# Recognition of a bacterial DUF2249 protein by a nanobody

A surface that mixes charged and nonpolar groups poses a double problem: a binder must cover the nonpolar parts while compensating any charges it removes from water. The site studied here, on a bacterial DUF2249 domain-containing protein, set a glutamate-rich strand beside a helix bearing lysine and tyrosines. The binder was a nanobody (VHH), whose recognition loops are called CDR1, CDR2 and CDR3.

Target sequence: MSTELDVRQEPPARRHQLIFETWNRLTPGDAFELVNDHDPKPLYYQFAAEHGGQFEWEPLEEGPETWRIRIARVAA

Starting nanobody: EVQLVESGGGLVQPGGSLTLSCAASGFTSGYVYDAWYRQAPGKKRELVAGISSSGSTYYDDSVKGRFTISRDNAKNSVYLQMNSLRAEDTAVYYCARRDYRGNRASDKVWGQGTLVTVSS

The two are predicted to dock like this:
């Protein structure tokens, strides 16, 4: 069961830190669902650049009000 | 390169039904999000329904209970079953796919559109 991280009530300046703190706590095979109020495309590019081959990105909702993405750490 | 081709549009009376199809071709890897959008004359294109790779669905409130999105992975096709059609459903319907893969996350790919006209 995936943990939900809803950042919609967080100040924008804090959202990036919370997302990567959550990612860093994952063990291989674990996932979380990010809930955001805008398209997280820039975040995807950062994951692709820094963690390529180590993560899965499954969009579950694509707006217009709510973006929800399952972000998983690839199992060993 | 992914290409999307919609079909199934046409003229239908209020209360009628249509099934829209979206055939996808080309290579994809990773997870995709498929969606149907519609654009009525003089209005912005709006999301109607979406479906994730795992089968989670989204519907705009205006179509809940009347429209059903589905996907057949073997045929690489996405469908929109439209029931209880109303005049306000008249629009060009577009399918769209966004895939996320490696360092090459793409913008949304659009089909050419298929016209649905609901009129007496």
């Amino acid at each position: 069961m995936s943990t939900e991280l809803d950042v919609r009530q967080e100040p924008p300046a804090r959202r990036h830190q919370l997302i990567f703190e959550t990612w860093n706590r994952l063990t291989p095979g674990d996932a979380f669902e990010l809930v955001n109020d805008h398209d997280p495309k820039p975040l995807y590019y950062q994951f692709a650049a820094e963690h390529g081959g180590q993560f899965e990105w499954e969009p579950l909702e694509e707006g217009p009000e709510t973006w929800r993405i399952r972000i998983a750490r690839v199992a060993a | 390169e992914v290409q999307l081709v919609e079909s199934g549009g046409g003229l239908v009376q209020p209360g009628g039904s249509l099934t829209l199809s979206c055939a996808a071709s080309g290579f994809t890897s990773g997870y995709v999000y498929d969606a149907w959008y519609r654009q009525a004359p003089g209005k912005k294109r709006e999301l109607v329904a979406g479906i994730s790779s795992s089968g989670s669905t989204y519907y705009d409130d205006s179509v809940k209970g009347r429209f059903t999105i589905s996907r057949d992975n073997a045929k690489n096709s996405v469908y929109l079953q439209m029931n209880s059609l109303r005049a306000e459903d008249t629009a060009v319907y577009y399918c769209a796919r966004r895939d996320y893969r490696g360092n090459r996350a793409s913008d949304k790919v659009w089909g050419q559109g298929t016209l649905v006209t609901v009129s007496s």

Every structure and outcome here came from prediction rather than measurement. In each round, a script made substitutions in the incumbent, the best design so far. Residues are numbered sequentially along each chain, not by an antibody convention.

## Round 1

The first variant combined Tyr33→Lys, Arg98→Lys, Arg101→Val and Ala105→Val. Tyr33 in CDR1 had covered target Pro59 through Glu62. In CDR3, Arg98 had formed salt bridges with target Asp39 and Glu62, while Arg101 and Ala105 had met the helix tyrosines.

With these substitutions, the predicted complex seemed far more loosely bound. No reliable binding geometry emerged. Losing aromatic packing or charge pairing may have mattered, but the changes could not be separated.

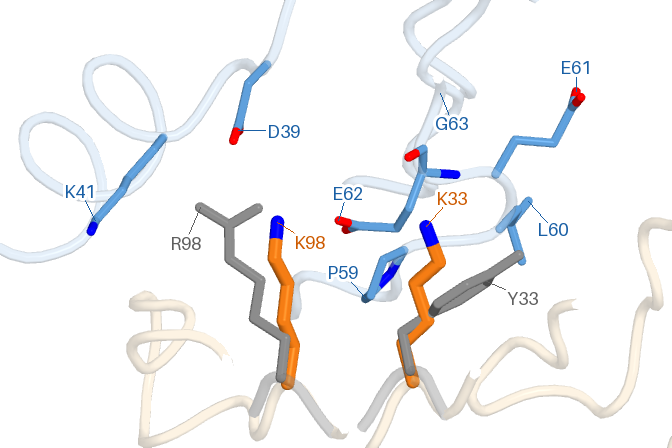
Tyr33→Lys and Arg98→Lys overlaid on the earlier pose, with old side chains gray, new ones orange and target residues, including Asp39, Leu60 and Glu62, blue. These views use one predicted model apiece and draw its polar contacts as dashes; some don't hold up in repeat predictions, and the text doesn't count them.

## Round 2

Arg98→Gly alone removed the side chain that had linked target Asp39 and Glu62 while lying near the like charge of target Lys41.

Judged against the incumbent, it conferred greatly diminished predicted binding. The nanobody could no longer be placed with confidence. The salt bridges apparently outweighed the nearby repulsion, although glycine may also have loosened the loop.

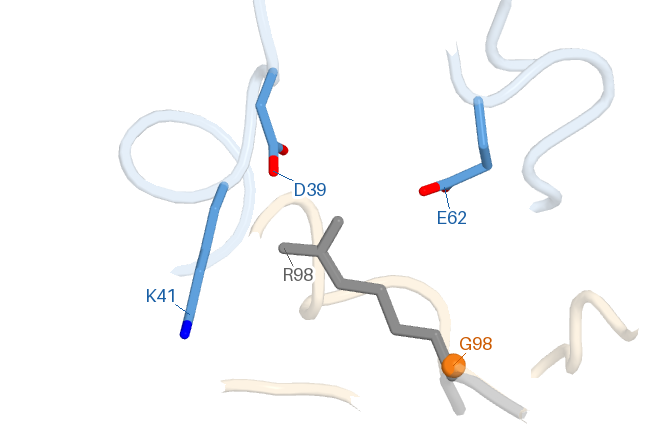
Arg98→Gly overlaid on the earlier pose, with target Asp39, Lys41 and Glu62.

## Round 3

Ser52→Ile enlarged a CDR2 residue resting against target Leu60, and Gly102→Asp altered a CDR3 residue whose backbone had hydrogen-bonded to target Tyr44.

The pair was predicted to yield a much looser binder. Its contacts were uncertain, though either position may have lacked room for a larger side chain.

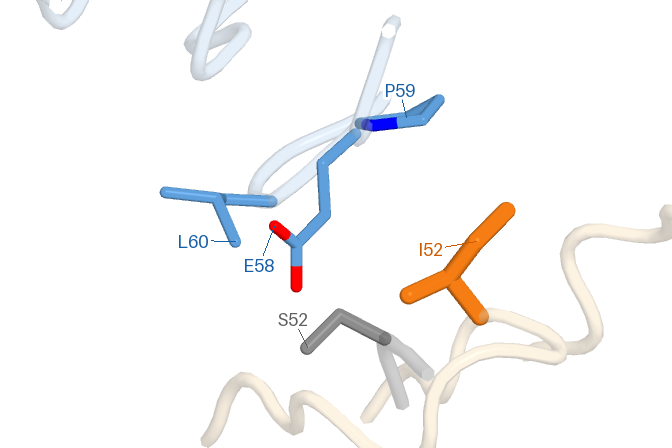
Ser52→Ile beside target Glu58, Pro59 and Leu60.

## Round 4

Tyr33→Arg replaced the ring lying along the target strand, and Arg101→Lys changed a residue bonded through its backbone to target Tyr44.

The mutant was expected to bind far less avidly than the incumbent, and it had no dependable pose. Since lysine preserves both backbone and charge at position 101, the missing ring was the likelier cause.

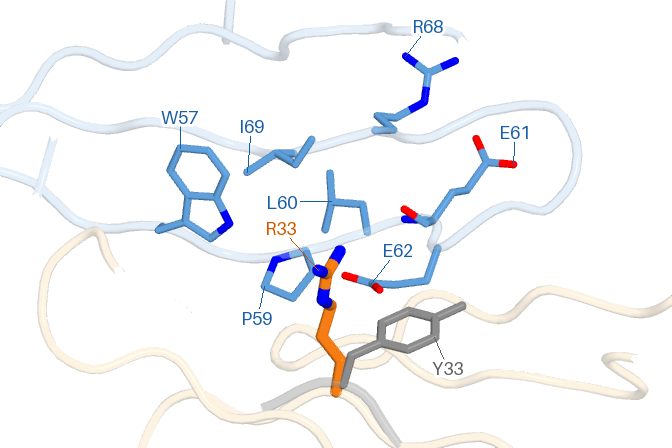
Tyr33→Arg overlaid on the earlier pose, along target Pro59 through Glu62.

## Round 5

Arg98→Phe came with Tyr100→Thr. Arg98 had paired with the target's acids; Tyr100 had nestled against target Tyr44, Trp57 and Pro59 and hydrogen-bonded to Glu62.

With both substitutions, predicted affinity fell steeply, leaving the geometry unresolved. Phenylalanine cannot form salt bridges and threonine lacks tyrosine's reach, so either could have been responsible.

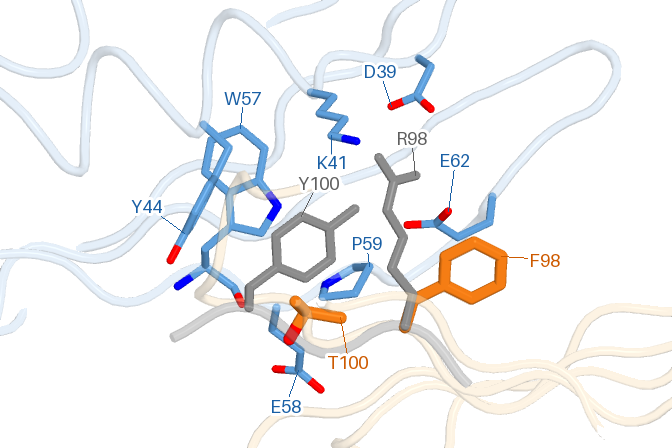
Tyr100→Thr and Arg98→Phe overlaid on the earlier pose, with target Asp39, Tyr44, Trp57 and Glu62.

## Round 6

Ser56→Leu changed a CDR2 residue that had only grazed target Leu60, while Arg98→Pro replaced the partner of target Asp39 and Glu62.

The modelled complex seemed much more loosely bound, with no settled arrangement. Proline, which removes the charge and constrains the backbone, was the stronger suspect.

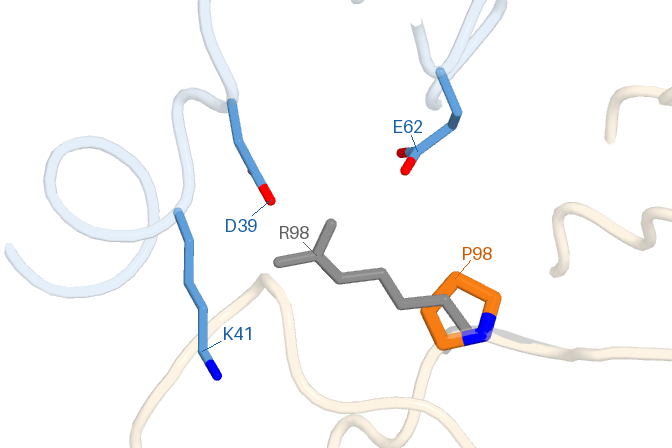
Arg98→Pro overlaid on the earlier pose, near target Asp39, Lys41 and Glu62.

## Round 7

Arg98→Lys altered the same salt-bridging residue, and Ala105→Ser added a hydroxyl where alanine had touched target Tyr44 and made a backbone hydrogen bond to Tyr45.

Against the incumbent, the pair conferred sharply diminished predicted binding. No contacts could be trusted. Positive charge alone may have been insufficient, since lysine lacks arginine's broad, hydrogen-bonding guanidinium group, but its effect was not isolated.

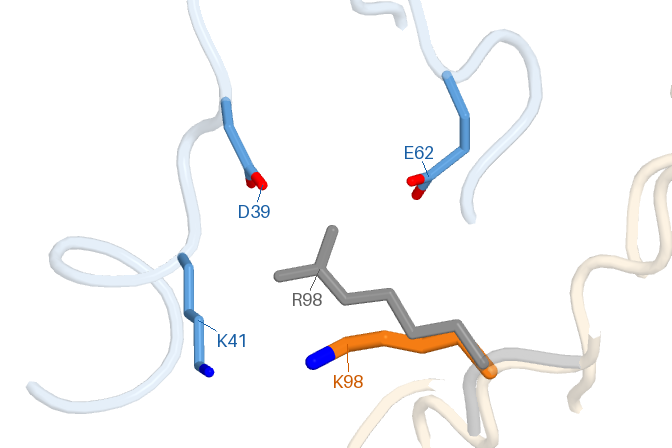
Arg98→Lys overlaid on the earlier pose, among target Asp39, Lys41 and Glu62.

## Round 8

Ser54→Arg in CDR2 accompanied Arg104→Pro in CDR3. Ser54 had hydrogen-bonded to target Glu58; Arg104 had made no persistent contact.

These substitutions yielded a tighter predicted binder, which replaced the starting design as incumbent. Arg54 formed a salt bridge with target Glu58 and lay against Leu60, despite the target's nearby Arg70. Pro104 remained unengaged. Binder Tyr58 reached target Pro64, while binder Gly102 lost its bond to target Tyr44. Arginine's mix of charge and aliphatic surface plausibly suited the strand, though proline may also have helped by stiffening CDR3.

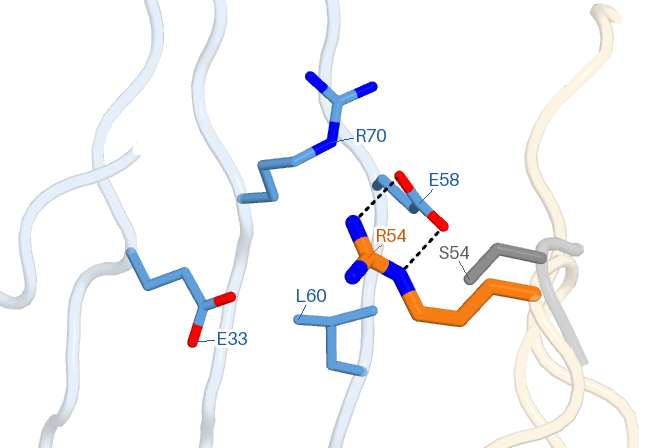
Ser54→Arg with target Glu58, Leu60 and Arg70.

## Round 9

Ser52→Asp and Tyr58→Trp changed CDR2 residues that had rested on target Leu60 and Pro64, respectively.

The mutant was expected to bind much less avidly than the incumbent. Its placement was indeterminate. A carboxylate beside leucine on an acidic strand could have been costly, as could tryptophan's bulk.

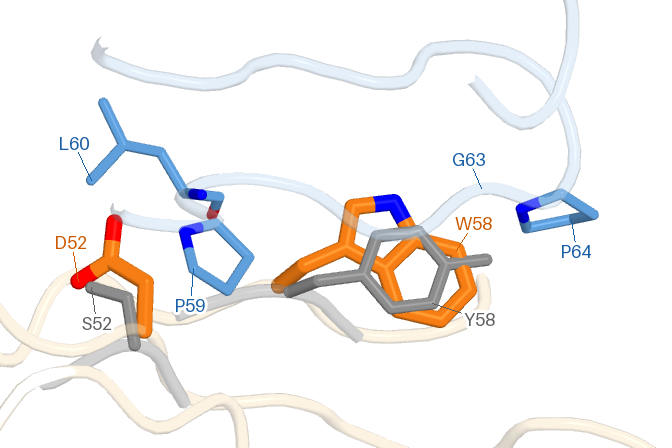
Tyr58→Trp and Ser52→Asp overlaid on the earlier pose, with target Leu60 and Pro64.

## Round 10

Pro104→Val and Lys108→Arg altered CDR3 residues that had lacked lasting contact with the target.

With them, predicted affinity rose, and the variant became the incumbent. In a shifted pose, Arg108 engaged both the carboxylate and backbone of target Glu62, while Val104 brushed the helix tyrosines. Binder Tyr31, Tyr33 and Tyr37 gained hydrogen bonds to the target backbone, although Tyr31 and Ser52 gave up other contacts. The benefit may have come from this broader rearrangement.

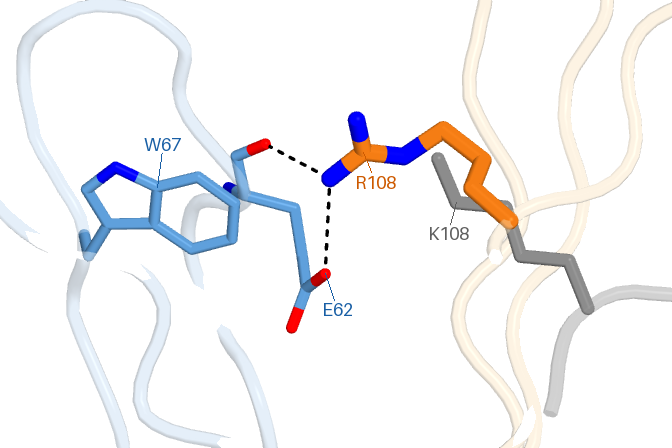
Lys108→Arg beside target Glu62 and Trp67.

## Round 11

This round combined Arg54→Ser, Ser56→Asn, Val104→Arg and Arg108→Lys. Arg54 and Ser56 had engaged target Glu58, Val104 had skimmed the helix, and Arg108 had held target Glu62.

The predicted complex seemed far more loosely bound. Ser54, Asn56 and Lys108 made hydrogen bonds, but the salt bridges from positions 54 and 108 vanished, and binder Arg98 approached target Lys41. Poorer charge complementarity was a plausible cause.

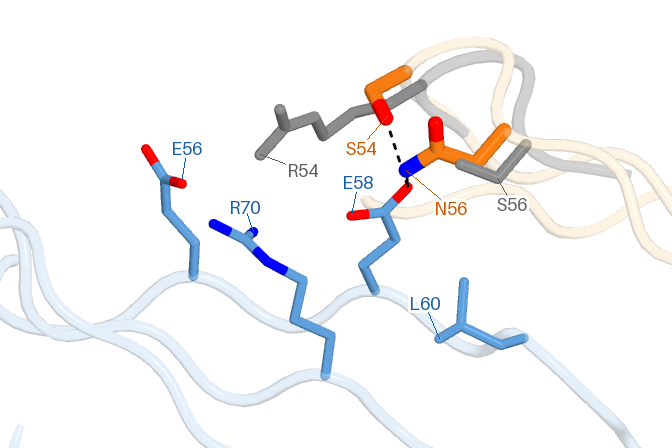
Arg54→Ser and Ser56→Asn with target Glu56, Glu58, Leu60 and Arg70.

## Round 12

Ser56→Arg, Tyr58→Phe, Val104→Pro and Ala105→Ser came together. Ser56 had hydrogen-bonded to target Glu58 and Tyr58 had leaned on target Glu61. Ala105 and, faintly, Val104 had touched target Tyr45.

Judged against the incumbent, the set conferred improved predicted binding and was carried forward. The pose shifted again: Arg56 lay across target Leu60 and paired with Glu61, though near the target's Arg68, and Phe58 met target Pro64. The backbones of Pro104 and Ser105 bonded to target Tyr45, the latter also to Lys41. Binder Ser52 and Arg54 regained target Leu60, while binder Tyr31 and Tyr33 lost their bonds to the target backbone. Added charge pairing and helix contacts probably helped, but no substitution could be credited alone.

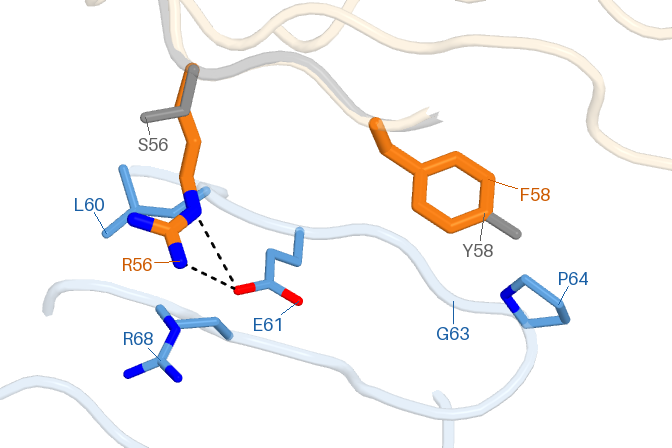
Ser56→Arg and Tyr58→Phe near target Leu60, Glu61, Pro64 and Arg68, with the old binder overlaid on the new pose.

## Round 13

Asn103→Ile and Ser106→Tyr changed CDR3 where it faced the helix. Asn103 had scarcely reached target Tyr45, and Ser106 had sat against target Lys41.

The pair was predicted to yield a far looser binder. Ile103 made no stable contact, yet Tyr106 hydrogen-bonded to target Asp39 and pressed against Lys41, Tyr44 and Trp57. These richer contacts did not explain the decline.

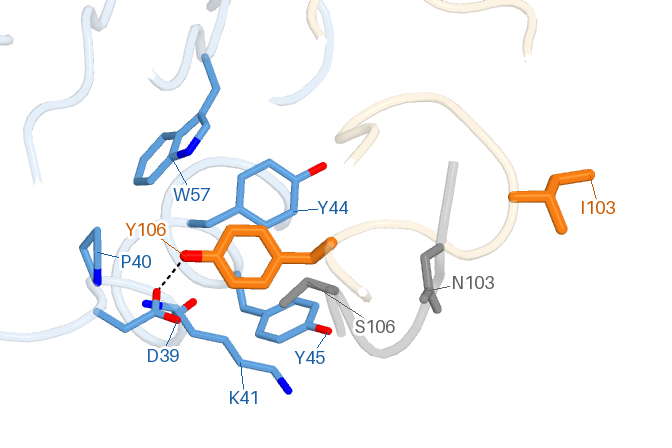
Ser106→Tyr and Asn103→Ile with target Asp39, Lys41, Tyr44, Tyr45 and Trp57.

## Round 14

Tyr100→Gln replaced the ring seated against target Tyr44, Trp57 and Pro59, while Ser106→Glu changed the neighbour of target Lys41.

The mutant was expected to bind far less avidly than the incumbent, and no convincing pose was found. Lost aromatic packing, a larger residue at 106, or both could have accounted for this.

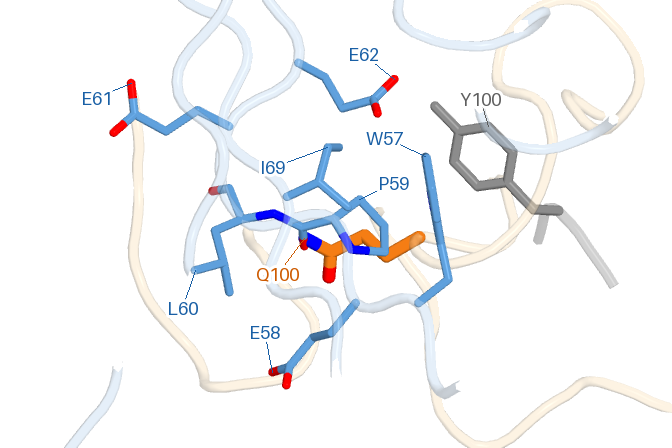
Tyr100→Gln overlaid on the earlier pose, with target Trp57, Pro59 and Glu62.

## Round 15

Arg56→Gly and Arg98→Asn replaced arginines, the first paired with target Glu61 and the second with target Asp39 and Glu62.

Predicted affinity fell sharply, and the binding mode became uncertain. Neither neutral replacement could supply a salt bridge, which probably contributed.

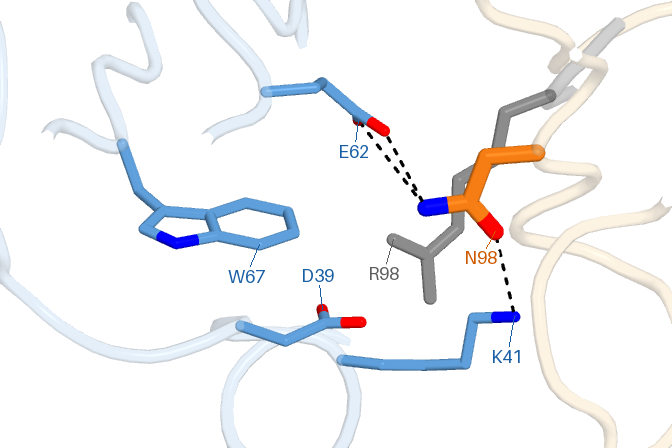
Arg98→Asn with target Asp39, Lys41, Glu62 and Trp67.

## Round 16

Arg108→Asn alone exchanged a residue salt-bridged to target Glu62 for a short, neutral amide.

With this substitution, the modelled complex seemed more tightly bound, and the variant became the incumbent. Asn108 had no sustained target contact, so the contacts offered no direct explanation. With binder Arg98 and Tyr100 already engaging that glutamate, another arginine may not have repaid its desolvation.

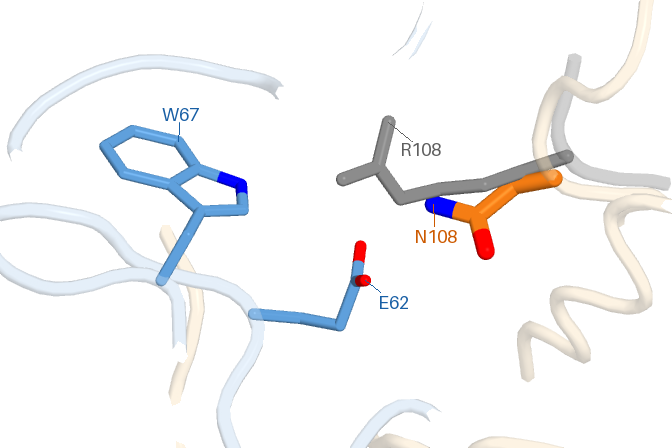
Arg108→Asn with target Glu62 and Trp67.

## Round 17

Ser106→Ile put a branched hydrocarbon where serine had rested against target Lys41 and Tyr45.

Judged against the incumbent, it conferred greatly diminished predicted binding. Ile106 added contact with target Tyr44 and a backbone bond to Tyr45. Elsewhere, binder Arg101 and Ser105 lost hydrogen bonds, Tyr33 left target Leu60, and Arg98 neared target Lys41. Local bulk apparently disturbed the wider fit.

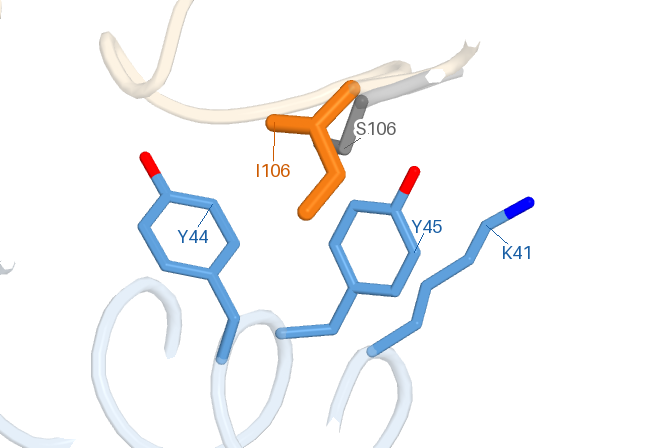
Ser106→Ile against target Lys41, Tyr44 and Tyr45.

## The final design and what the target favored

The best design came from round 16 and was predicted to bind far better than the start, with a confidently modelled interface. It carried Ser54→Arg, Ser56→Arg, Tyr58→Phe, Arg104→Pro, Ala105→Ser and Lys108→Asn.

Final nanobody: EVQLVESGGGLVQPGGSLTLSCAASGFTSGYVYDAWYRQAPGKKRELVAGISSRGRTFYDDSVKGRFTISRDNAKNSVYLQMNSLRAEDTAVYYCARRDYRGNPSSDNVWGQGTLVTVSS

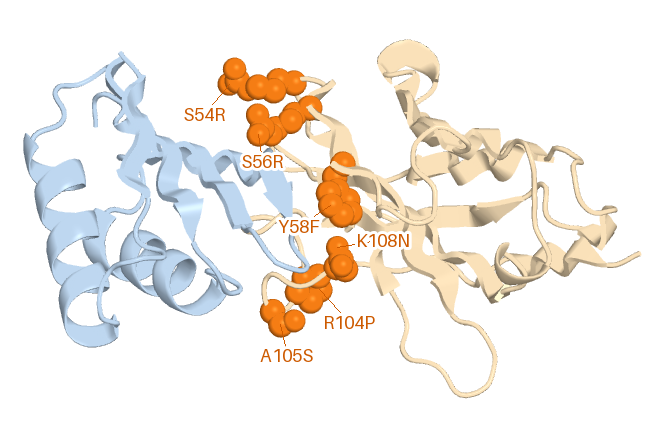
The final complex, with the target pale blue, the binder pale orange and side chains differing from the start as orange spheres.

The predictions favored precisely placed charges. Binder Arg98 spanned target Asp39 and Glu62, and every variant lacking it fared far worse, although only glycine was tested alone. In CDR2, Arg54 and Arg56 paired with target Glu58 and Glu61 while covering Leu60. Binder Asp107, never varied, complemented target Lys41.

They also favored aromatic rings at binder positions 33, along the strand, and 100, between strand and helix, with a small residue at 52, though this evidence came from combined substitutions. Binder Tyr31 and Phe58 extended the packing, while the target helix was met by the backbone of binder Ser105 and a compact Ser106.

The predictions argued against replacing the binder's Arg98, even with lysine, removing its central rings or enlarging position 106. More contacts did not guarantee tighter modelled binding: isoleucine at 106 touched more of the target and fared far worse, whereas asparagine at 108 gave up a salt bridge and fared better.